Biochemist: The target is Transcription regulator PadR N-terminal domain-containing protein.

Target sequence: MTLQTMLVLEEMLSDPAKRRYGLELCEKTRQPSGTIYPILARLEREFGWIERRKESAAEHLAEGRRARYYYTLTEKGALRARAALDRAERSRGPAANLRPATS

Starting binder: MSREYRRLTPEEYERLFRRMVKLIRKLAREDAREKGISFEEAVEIQFARALYFGGNEEFDDLLQELAFRVSADEYKETLERMKRELLA

Folding the sequences together gives this model.
């Protein structure tokens, strides 16, 4: 797990039930959208740690804006992400790579 | 849902690519006119603004669609190709 992925997971875990938007995650993690969206795609598609949903008609019309995609941690994702971050903390020597067995 | 996204067909990819390029080109033309800078300079600014500062919601939606329907390598390649096309 890369540092970039860790930062996304840390931010999502700070409030696991919160709906997260792509641009919000870019701001909070100080990472560009060119980096963020492949991370989110991998977390959903390959790991199933997050889910992507689109806002409902009631939600975006009430806000007077376009429907946006949002992301939430799954229950599995929250547990697995916490475990991965805890492993990283235990190996906190030099800038440890946080990749728990990438295969 | 986490298992499968239908990959973009070549036709869908080209449509998405052209929409993304067209949007940045439009924004760059407006910016160049307003600021009195070259089109090429405006493209650099608008491409960075769209990718790093979230200045355009439609472009951001298109990036999200791309990221979930191509590989990570294809996503990066597409961004590089967009910049080459805009600056060519």
């Amino acid at each position: 797990m890369t540092l970039q992925t860790m930062l996304v997971l840390e931010e999502m875990l700070s409030d696991p039930a919160k709906r997260r938007y792509g641009l919000e995650l870019c701001e909070k993690t100080r990472q560009p959208s060119g980096t963020i969206y492949p991370i989110l795609a991998r977390l959903e598609r390959e790991f199933g740690w997050i889910e992507r949903r689109k806002e409902s008609a009631a939600e975006h019309l009430a806000e007077g804006r376009r429907a946006r995609y949002y992301y939430t941690l799954t229950e599995k994702g929250a547990l697995r992400a916490r475990a991965a971050l805890d492993r990283a903390e235990r190996s906190r020597g030099p800038a440890a790579n946080l990749r728990p067995a990438t295969s | 849902m986490s298992r499968e996204y239908r990959r973009l067909t070549p036709e869908e990819y080209e449509r998405l690519f052209r929409r993304m390029v067209k949007l940045i080109r439009k924004l760059a033309r407006e910016d160049a006119r307003e600021k009195g800078i070259s089109f090429e300079e405006a493209v650099e600014i608008q491409f960075a603004r769209a990718l790093y500062f979230g200045g355009n919601e439609e472009f951001d939606d298109l990036l999200q669609e791309l990221a979930f329907r191509v590989s990570a390598d294809e996503y990066k390649e597409t961004l590089e190709r967009m910049k080459r096309e805009l600056l060519a």

Structural biologist: All structures and outcomes here are computed predictions, so real binding may differ.

Biochemist: In the binder, Tyr52 rests against the target's Pro32. Would you expect Y52R to loosen the binder's hold?

Structural biologist: No, it is predicted to tighten it, and the change is kept. The arginine only grazes target Pro32 and Ser33, but binder Leu51 gains a backbone hydrogen bond to target Gly34. Removing the ring may let the loop settle better.

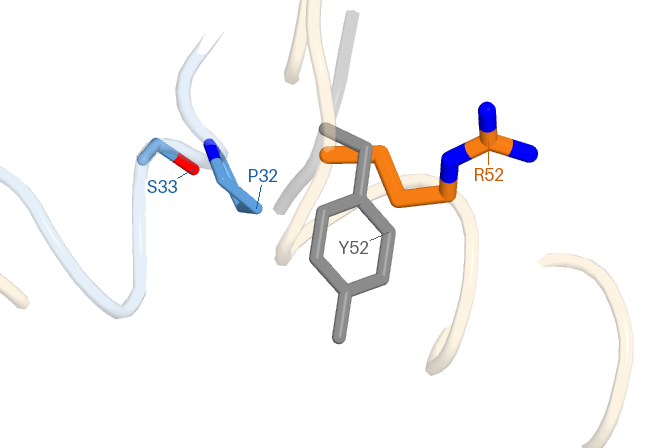
Y52R beside target Pro32 and Ser33, with the old side chain gray, the new one orange and target residues blue. The close-ups each come from a single predicted structure, whose polar contacts are dashed; only those that persist from model to model count as bonds in the text.

Biochemist: Binder Leu51 now bonds to the backbone of target Ser33 and Gly34. Would L51K hurt how the binder sticks?

Structural biologist: No, the predictions show no real effect, so leucine stays. Lysine makes no lasting target contact, which suggests those bonds are dispensable or offset elsewhere.

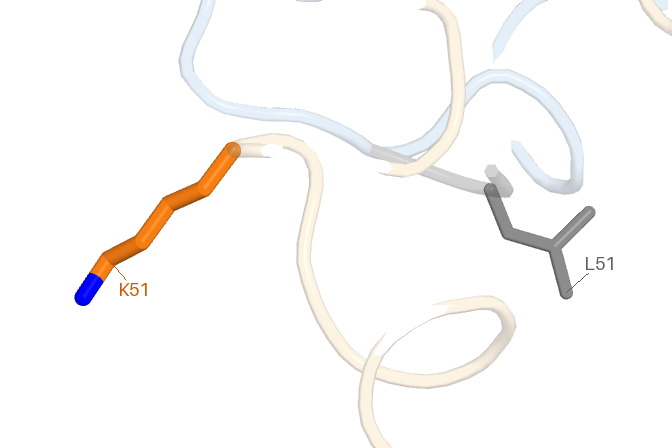
L51K, with the old binder laid onto the new pose and no target residue close enough to draw.

Biochemist: What does A67L do to affinity?

Structural biologist: Ala67, in the binder's third helix, sits against target Tyr37 and Pro38. Leucine sharply reduces predicted affinity and is dropped. This candidate has no reliable bound arrangement, probably because the larger side chain cannot fit between the helices.

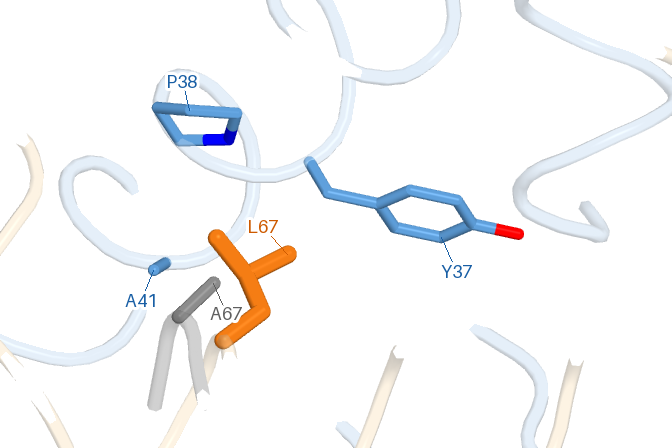
A67L with target Tyr37, Pro38 and Ala41.

Biochemist: What happens to binding in the A72E candidate?

Structural biologist: Ala72, in the binder's fourth helix, has no stable partner on the target. With glutamate, binding is expected to go up, and the change carries forward. It forms a salt bridge with target Arg42, a charge pairing that plausibly explains the gain.

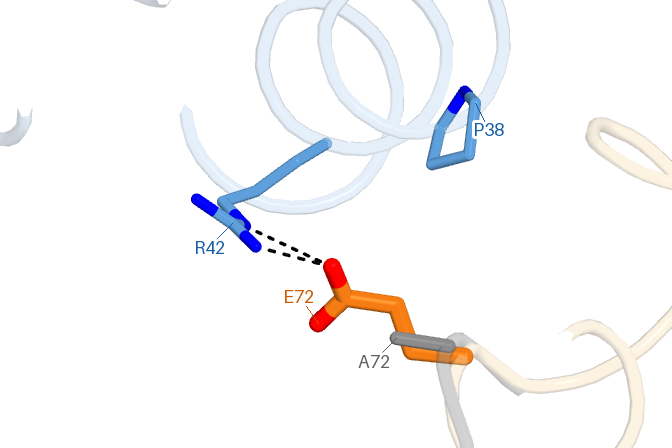
A72E with target Pro38 and Arg42.

Biochemist: Binder Phe68 lies against target Leu40, Ala41, Glu44, Arg52 and Tyr71. If I introduce F68V, does binding go down?

Structural biologist: Yes, predicted binding drops, so phenylalanine stays. Valine keeps a backbone hydrogen bond to target Arg45, but of those five residues it reaches only Ala41. It seems too short to cover the patch.

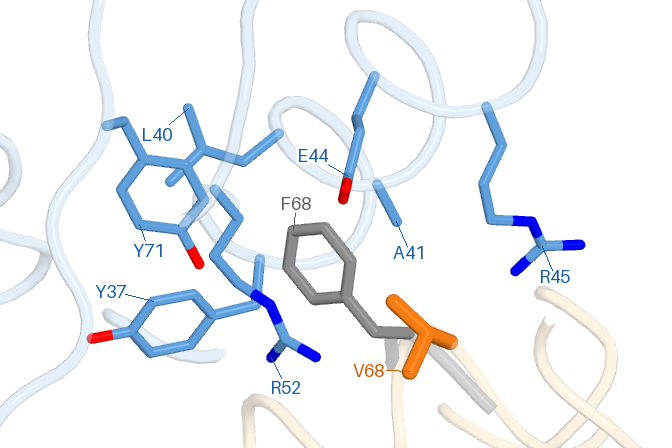
F68V with target Leu40, Ala41, Glu44, Arg45, Arg52 and Tyr71.

Biochemist: What's the binding verdict on I24L?

Structural biologist: Ile24, in the binder's first helix, makes no lasting target contact. The computed verdict is indifferent, and the change is not kept. Leucine doesn't engage the target either, and the contact shifts elsewhere apparently balance out.

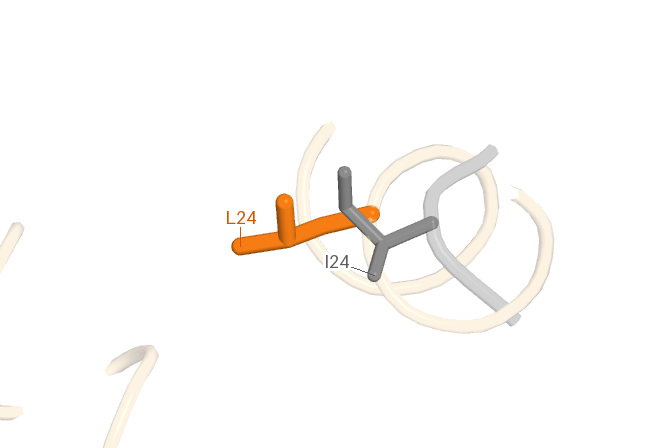
I24L, with no target residue near enough to show.

Biochemist: Back at binder Leu51, with its backbone bonds to target Ser33 and Gly34, would you expect L51M to loosen the hold?

Structural biologist: Yes, the modelled hold loosens, so leucine remains. Methionine keeps only the Ser33 bond. Lysine lost both without penalty, though, so these contacts don't explain the result.

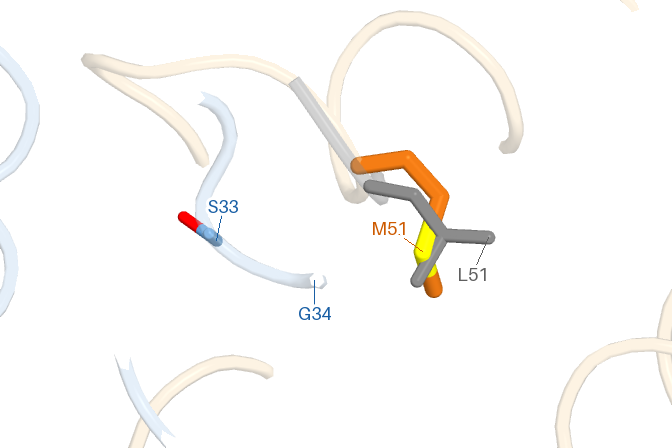
L51M with target Ser33 and Gly34.

Biochemist: Would A67Y hurt sticking, where the binder's alanine meets target Tyr37 and Pro38?

Structural biologist: Yes, it's predicted to hurt badly, and alanine stays. As with leucine, no dependable complex emerges. An aliphatic and an aromatic replacement both fail, which points to a lack of room.

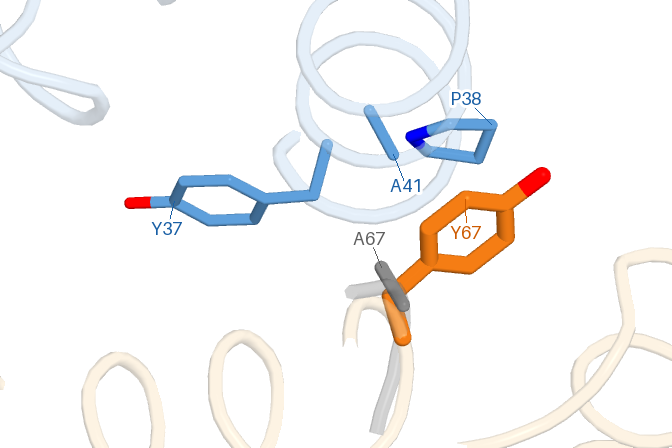
A67Y with target Tyr37, Pro38 and Ala41.

Biochemist: What do E58D, D61A and L63F together do to affinity?

Structural biologist: Binder Glu58 skims target Arg66, binder Asp61 forms a salt bridge with it, and binder Leu63 leans on target Ser33 and Tyr37. The combination greatly reduces predicted affinity and is discarded. The new Asp58 and Ala61 lose touch with the target, Phe63 only brushes it, and binder Gln64 loses its hydrogen bond to target Tyr37. Lost charge pairing and poorer packing could both contribute, but neither can be singled out.

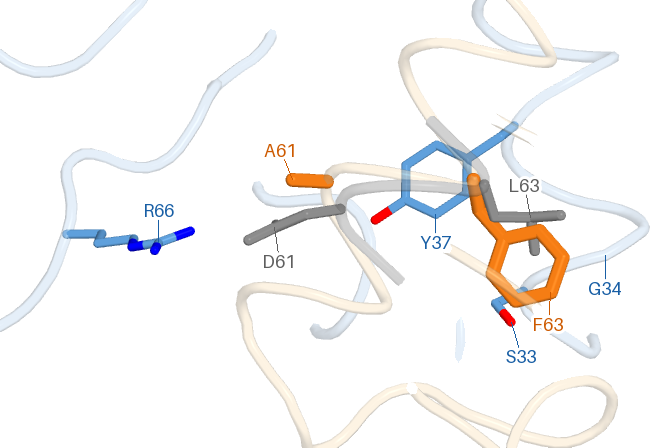
L63F and D61A with target Ser33, Gly34, Tyr37 and Arg66.

Biochemist: What happens to binding with Q64V?

Structural biologist: Binder Gln64 hydrogen-bonds to target Tyr37 and Tyr71. With valine, binding is expected to go down, so glutamine stays. Valine touches target Tyr37 and Tyr69, but its side chain cannot bond to tyrosine hydroxyls, which is probably the cost.

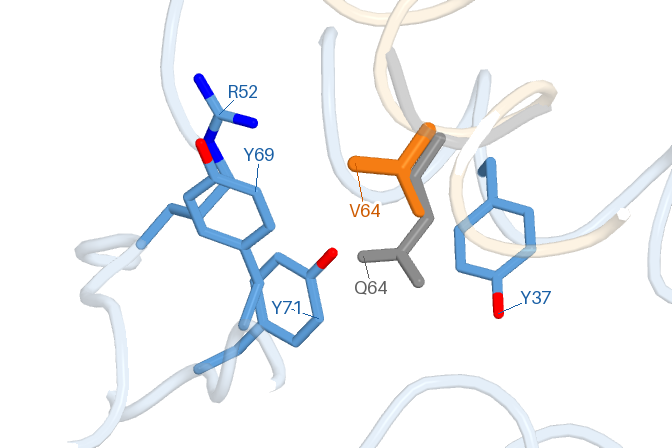
Q64V with target Tyr37, Arg52, Tyr69 and Tyr71.

Biochemist: Binder Tyr5 just brushes target Glu44 and Arg45. If I introduce Y5S, does binding go down?

Structural biologist: No, it holds steady in the prediction, and tyrosine is retained. Serine hydrogen-bonds to target Glu44, and binder Glu57 gains a salt bridge to target Arg66. Such polar contacts may add little when they compete with water.

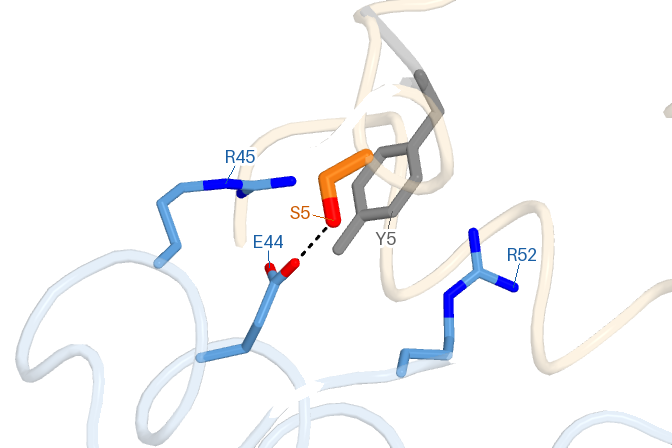
Y5S with target Glu44, Arg45 and Arg52.

Biochemist: What's the verdict on E4D?

Structural biologist: In the best design so far, Glu4 sits in a loop without a regular target partner. No real difference in binding is predicted, so glutamate stays. Aspartate finds no partner either and keeps the charge, which may be why.

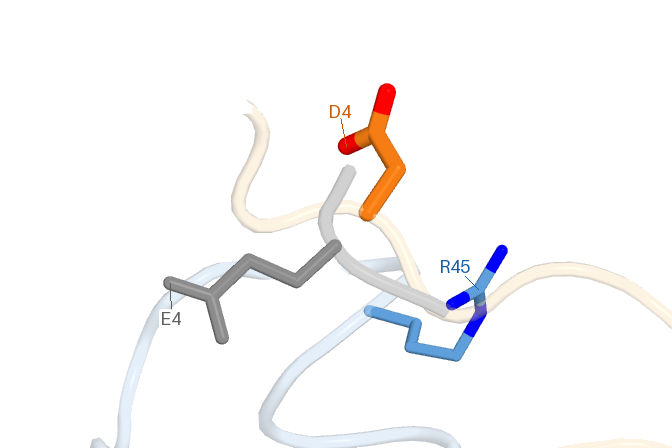
E4D near target Arg45, with the old binder laid onto the new pose.

Biochemist: The binder's Arg52 only grazes target Pro32 and Ser33. Would you expect R52T to loosen the hold?

Structural biologist: No, the computed hold is about the same, and arginine remains. Threonine lightly touches those two and target Gln31. The earlier gain therefore seems to owe more to removing tyrosine than to adding positive charge.

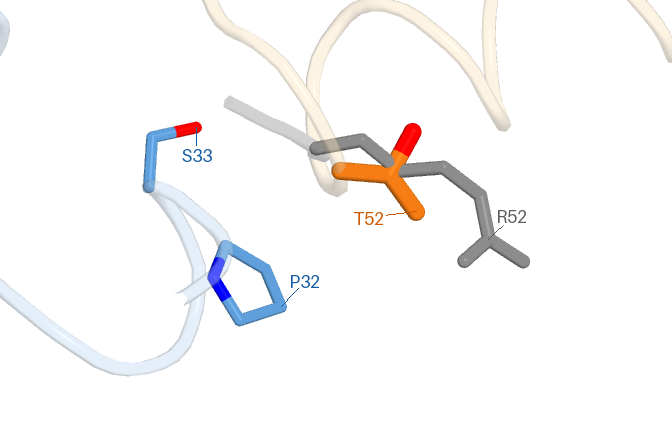
R52T with target Pro32 and Ser33.

Biochemist: Would combining E30R, R49N and L63I hurt how the binder sticks?

Structural biologist: Binder Glu30 and Arg49 have no persistent target contacts, while binder Leu63 meets target Ser33 and Tyr37. The combination is actually predicted to help, and all three carry forward. On the binder, Arg30 stays clear of the target, Asn49 skims target Pro32, and Ile63 rests on target Tyr37. Binder Ala50 now nestles against target Pro32 and Gly34, trading its backbone bond to Ser33 for one to Gly34. That fit may be the benefit, but no single change can take the credit.

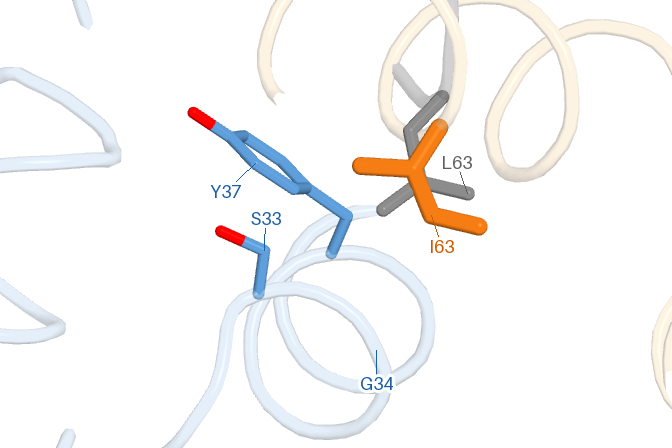
L63I with target Ser33, Gly34 and Tyr37.

Biochemist: What does E4F do to affinity?

Structural biologist: In the best design so far, Glu4 now lies against target Arg52 and Tyr69. Phenylalanine reduces predicted affinity steeply and is rejected. The ring finds no stable contact, and binder Ala50 no longer presses on target Gly34. An acidic side chain may suit the neighborhood of the target's arginine better.

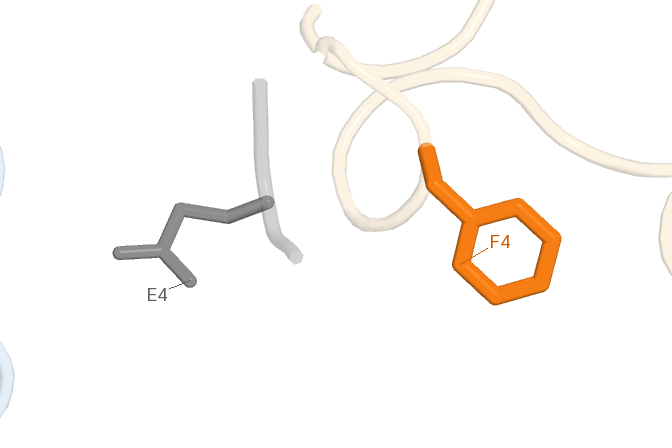
E4F, with the old binder laid onto the new pose and no target residue within drawing range.

Biochemist: What happens to binding in the F68M candidate?

Structural biologist: Binder Phe68 currently covers target Leu40, Ala41, Arg52 and Tyr71. With methionine, binding is expected to fall a long way, so the ring stays. The Leu40 contact disappears, as does a hydrogen bond from binder Gln64 to target Arg52. Taken with valine, this suggests the patch needs a broad, rigid side chain.

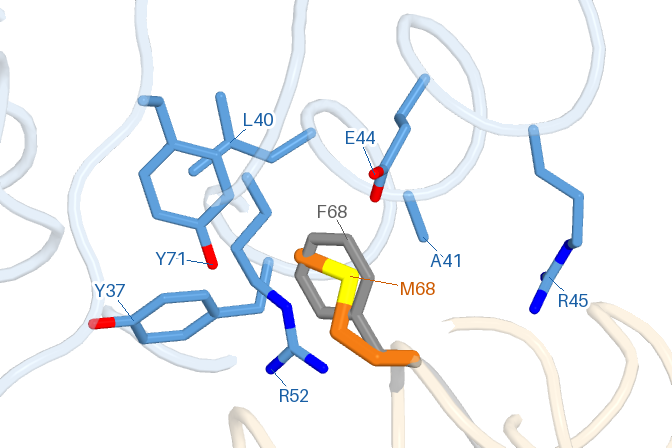
F68M with target Leu40, Ala41, Arg52 and Tyr71.

Biochemist: Binder Ile63 rests on target Tyr37. If I introduce I63T, does binding go down?

Structural biologist: Yes, predicted binding drops heavily, and isoleucine is kept. Threonine still touches Tyr37, but hydrogen bonds vanish from binder Gln64 to target Arg52 and from binder Phe68's backbone to target Arg45. A smaller, more polar residue may seat this helix less well.

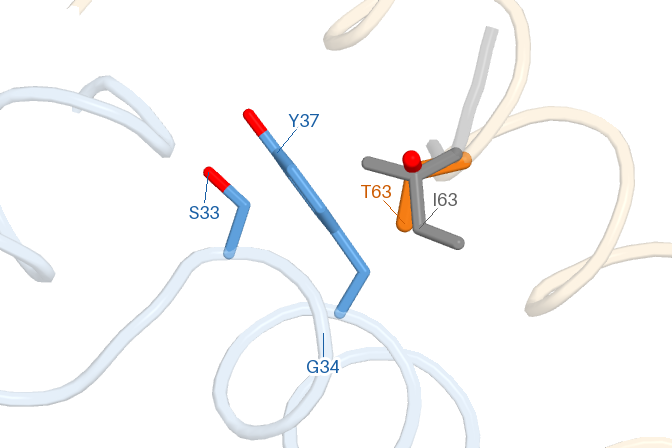
I63T with target Ser33, Gly34 and Tyr37.

Biochemist: What's the binding verdict on A28V?

Structural biologist: Ala28, in the binder's first helix, has no sustained target contact. The verdict is favorable, with stronger predicted binding, and the change is adopted. Valine doesn't engage the target either, and binder Asp60 loses a hydrogen bond to target Ser33, so the contacts don't explain the gain. Better packing within the binder is one possibility.

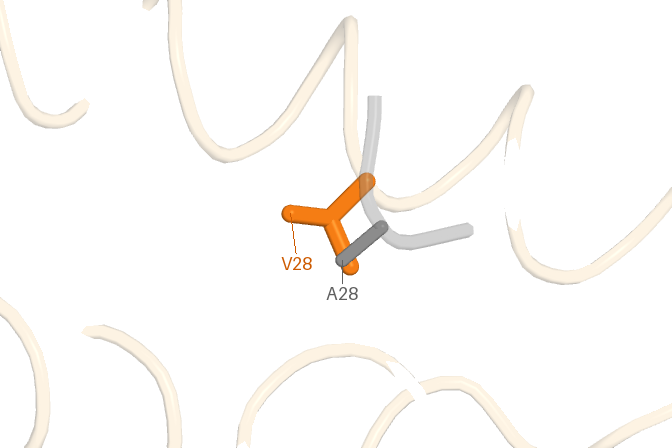
A28V, with no target residue close enough to draw.

Biochemist: Binder Asp60 touches target Leu23, hydrogen-bonds to target Tyr37 and forms a salt bridge with target Arg66. Would you expect D60L to loosen the hold?

Structural biologist: Yes, it is predicted to loosen, so aspartate stays. Leucine keeps only the Leu23 contact, and binder Gln64 also loses its bond to Tyr37. Nonpolar packing apparently cannot replace what the carboxylate supplies.

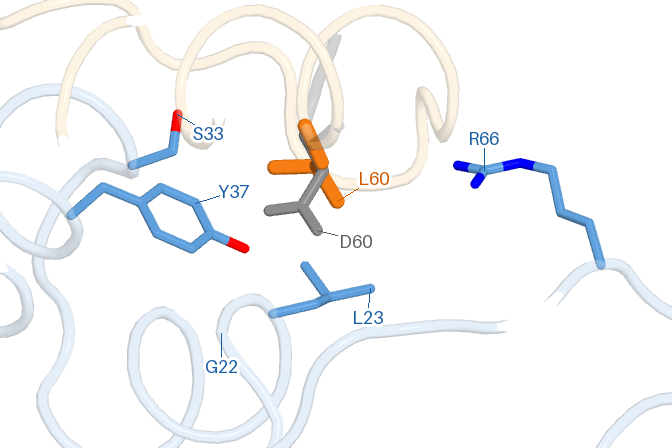
D60L with target Leu23, Tyr37 and Arg66.

Biochemist: Which design is best overall?

Structural biologist: The one carrying A28V, E30R, R49N, Y52R, L63I and A72E. It is predicted to be far better than the start, with a confidently modelled interface.

Final binder: MSREYRRLTPEEYERLFRRMVKLIRKLVRRDAREKGISFEEAVEIQFANALRFGGNEEFDDLIQELAFRVSEDEYKETLERMKRELLA

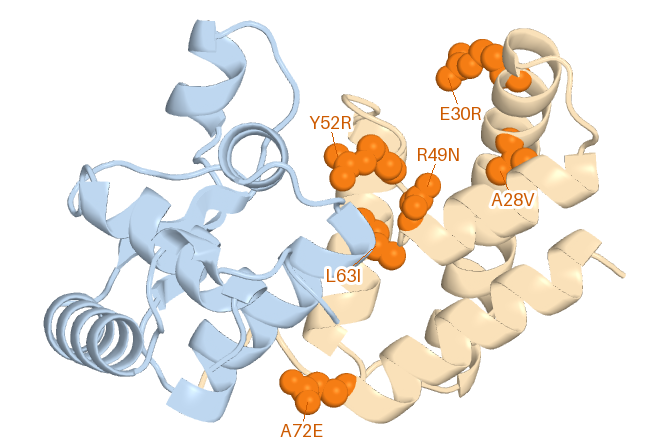
The final complex, with the target pale blue, the binder pale orange and side chains that differ from the start as orange spheres.

Biochemist: What does this target want from a binder?

Structural biologist: The predictions favor an interface built on the binder's third helix, close against target Tyr37. That means a tiny residue at binder position 67, an aromatic ring at 68 and an aliphatic side chain such as isoleucine at 63. They also favor polar partners: binder Gln64 for target Tyr37 and Tyr71, Asp60 for target Tyr37 and Arg66, and Glu72 for target Arg42. Binder Asp61 pairs with target Arg66 too, though it is never changed alone. In the binder loop beside target Pro32, position 52 does well with arginine or threonine, and away from the interface valine is preferred to alanine at 28.

On the binder, the predictions argue against bulk at 67, losing the ring at 68, threonine at 63, nonpolar replacements at 60 or 64, tyrosine at 52, methionine at 51 and phenylalanine at 4.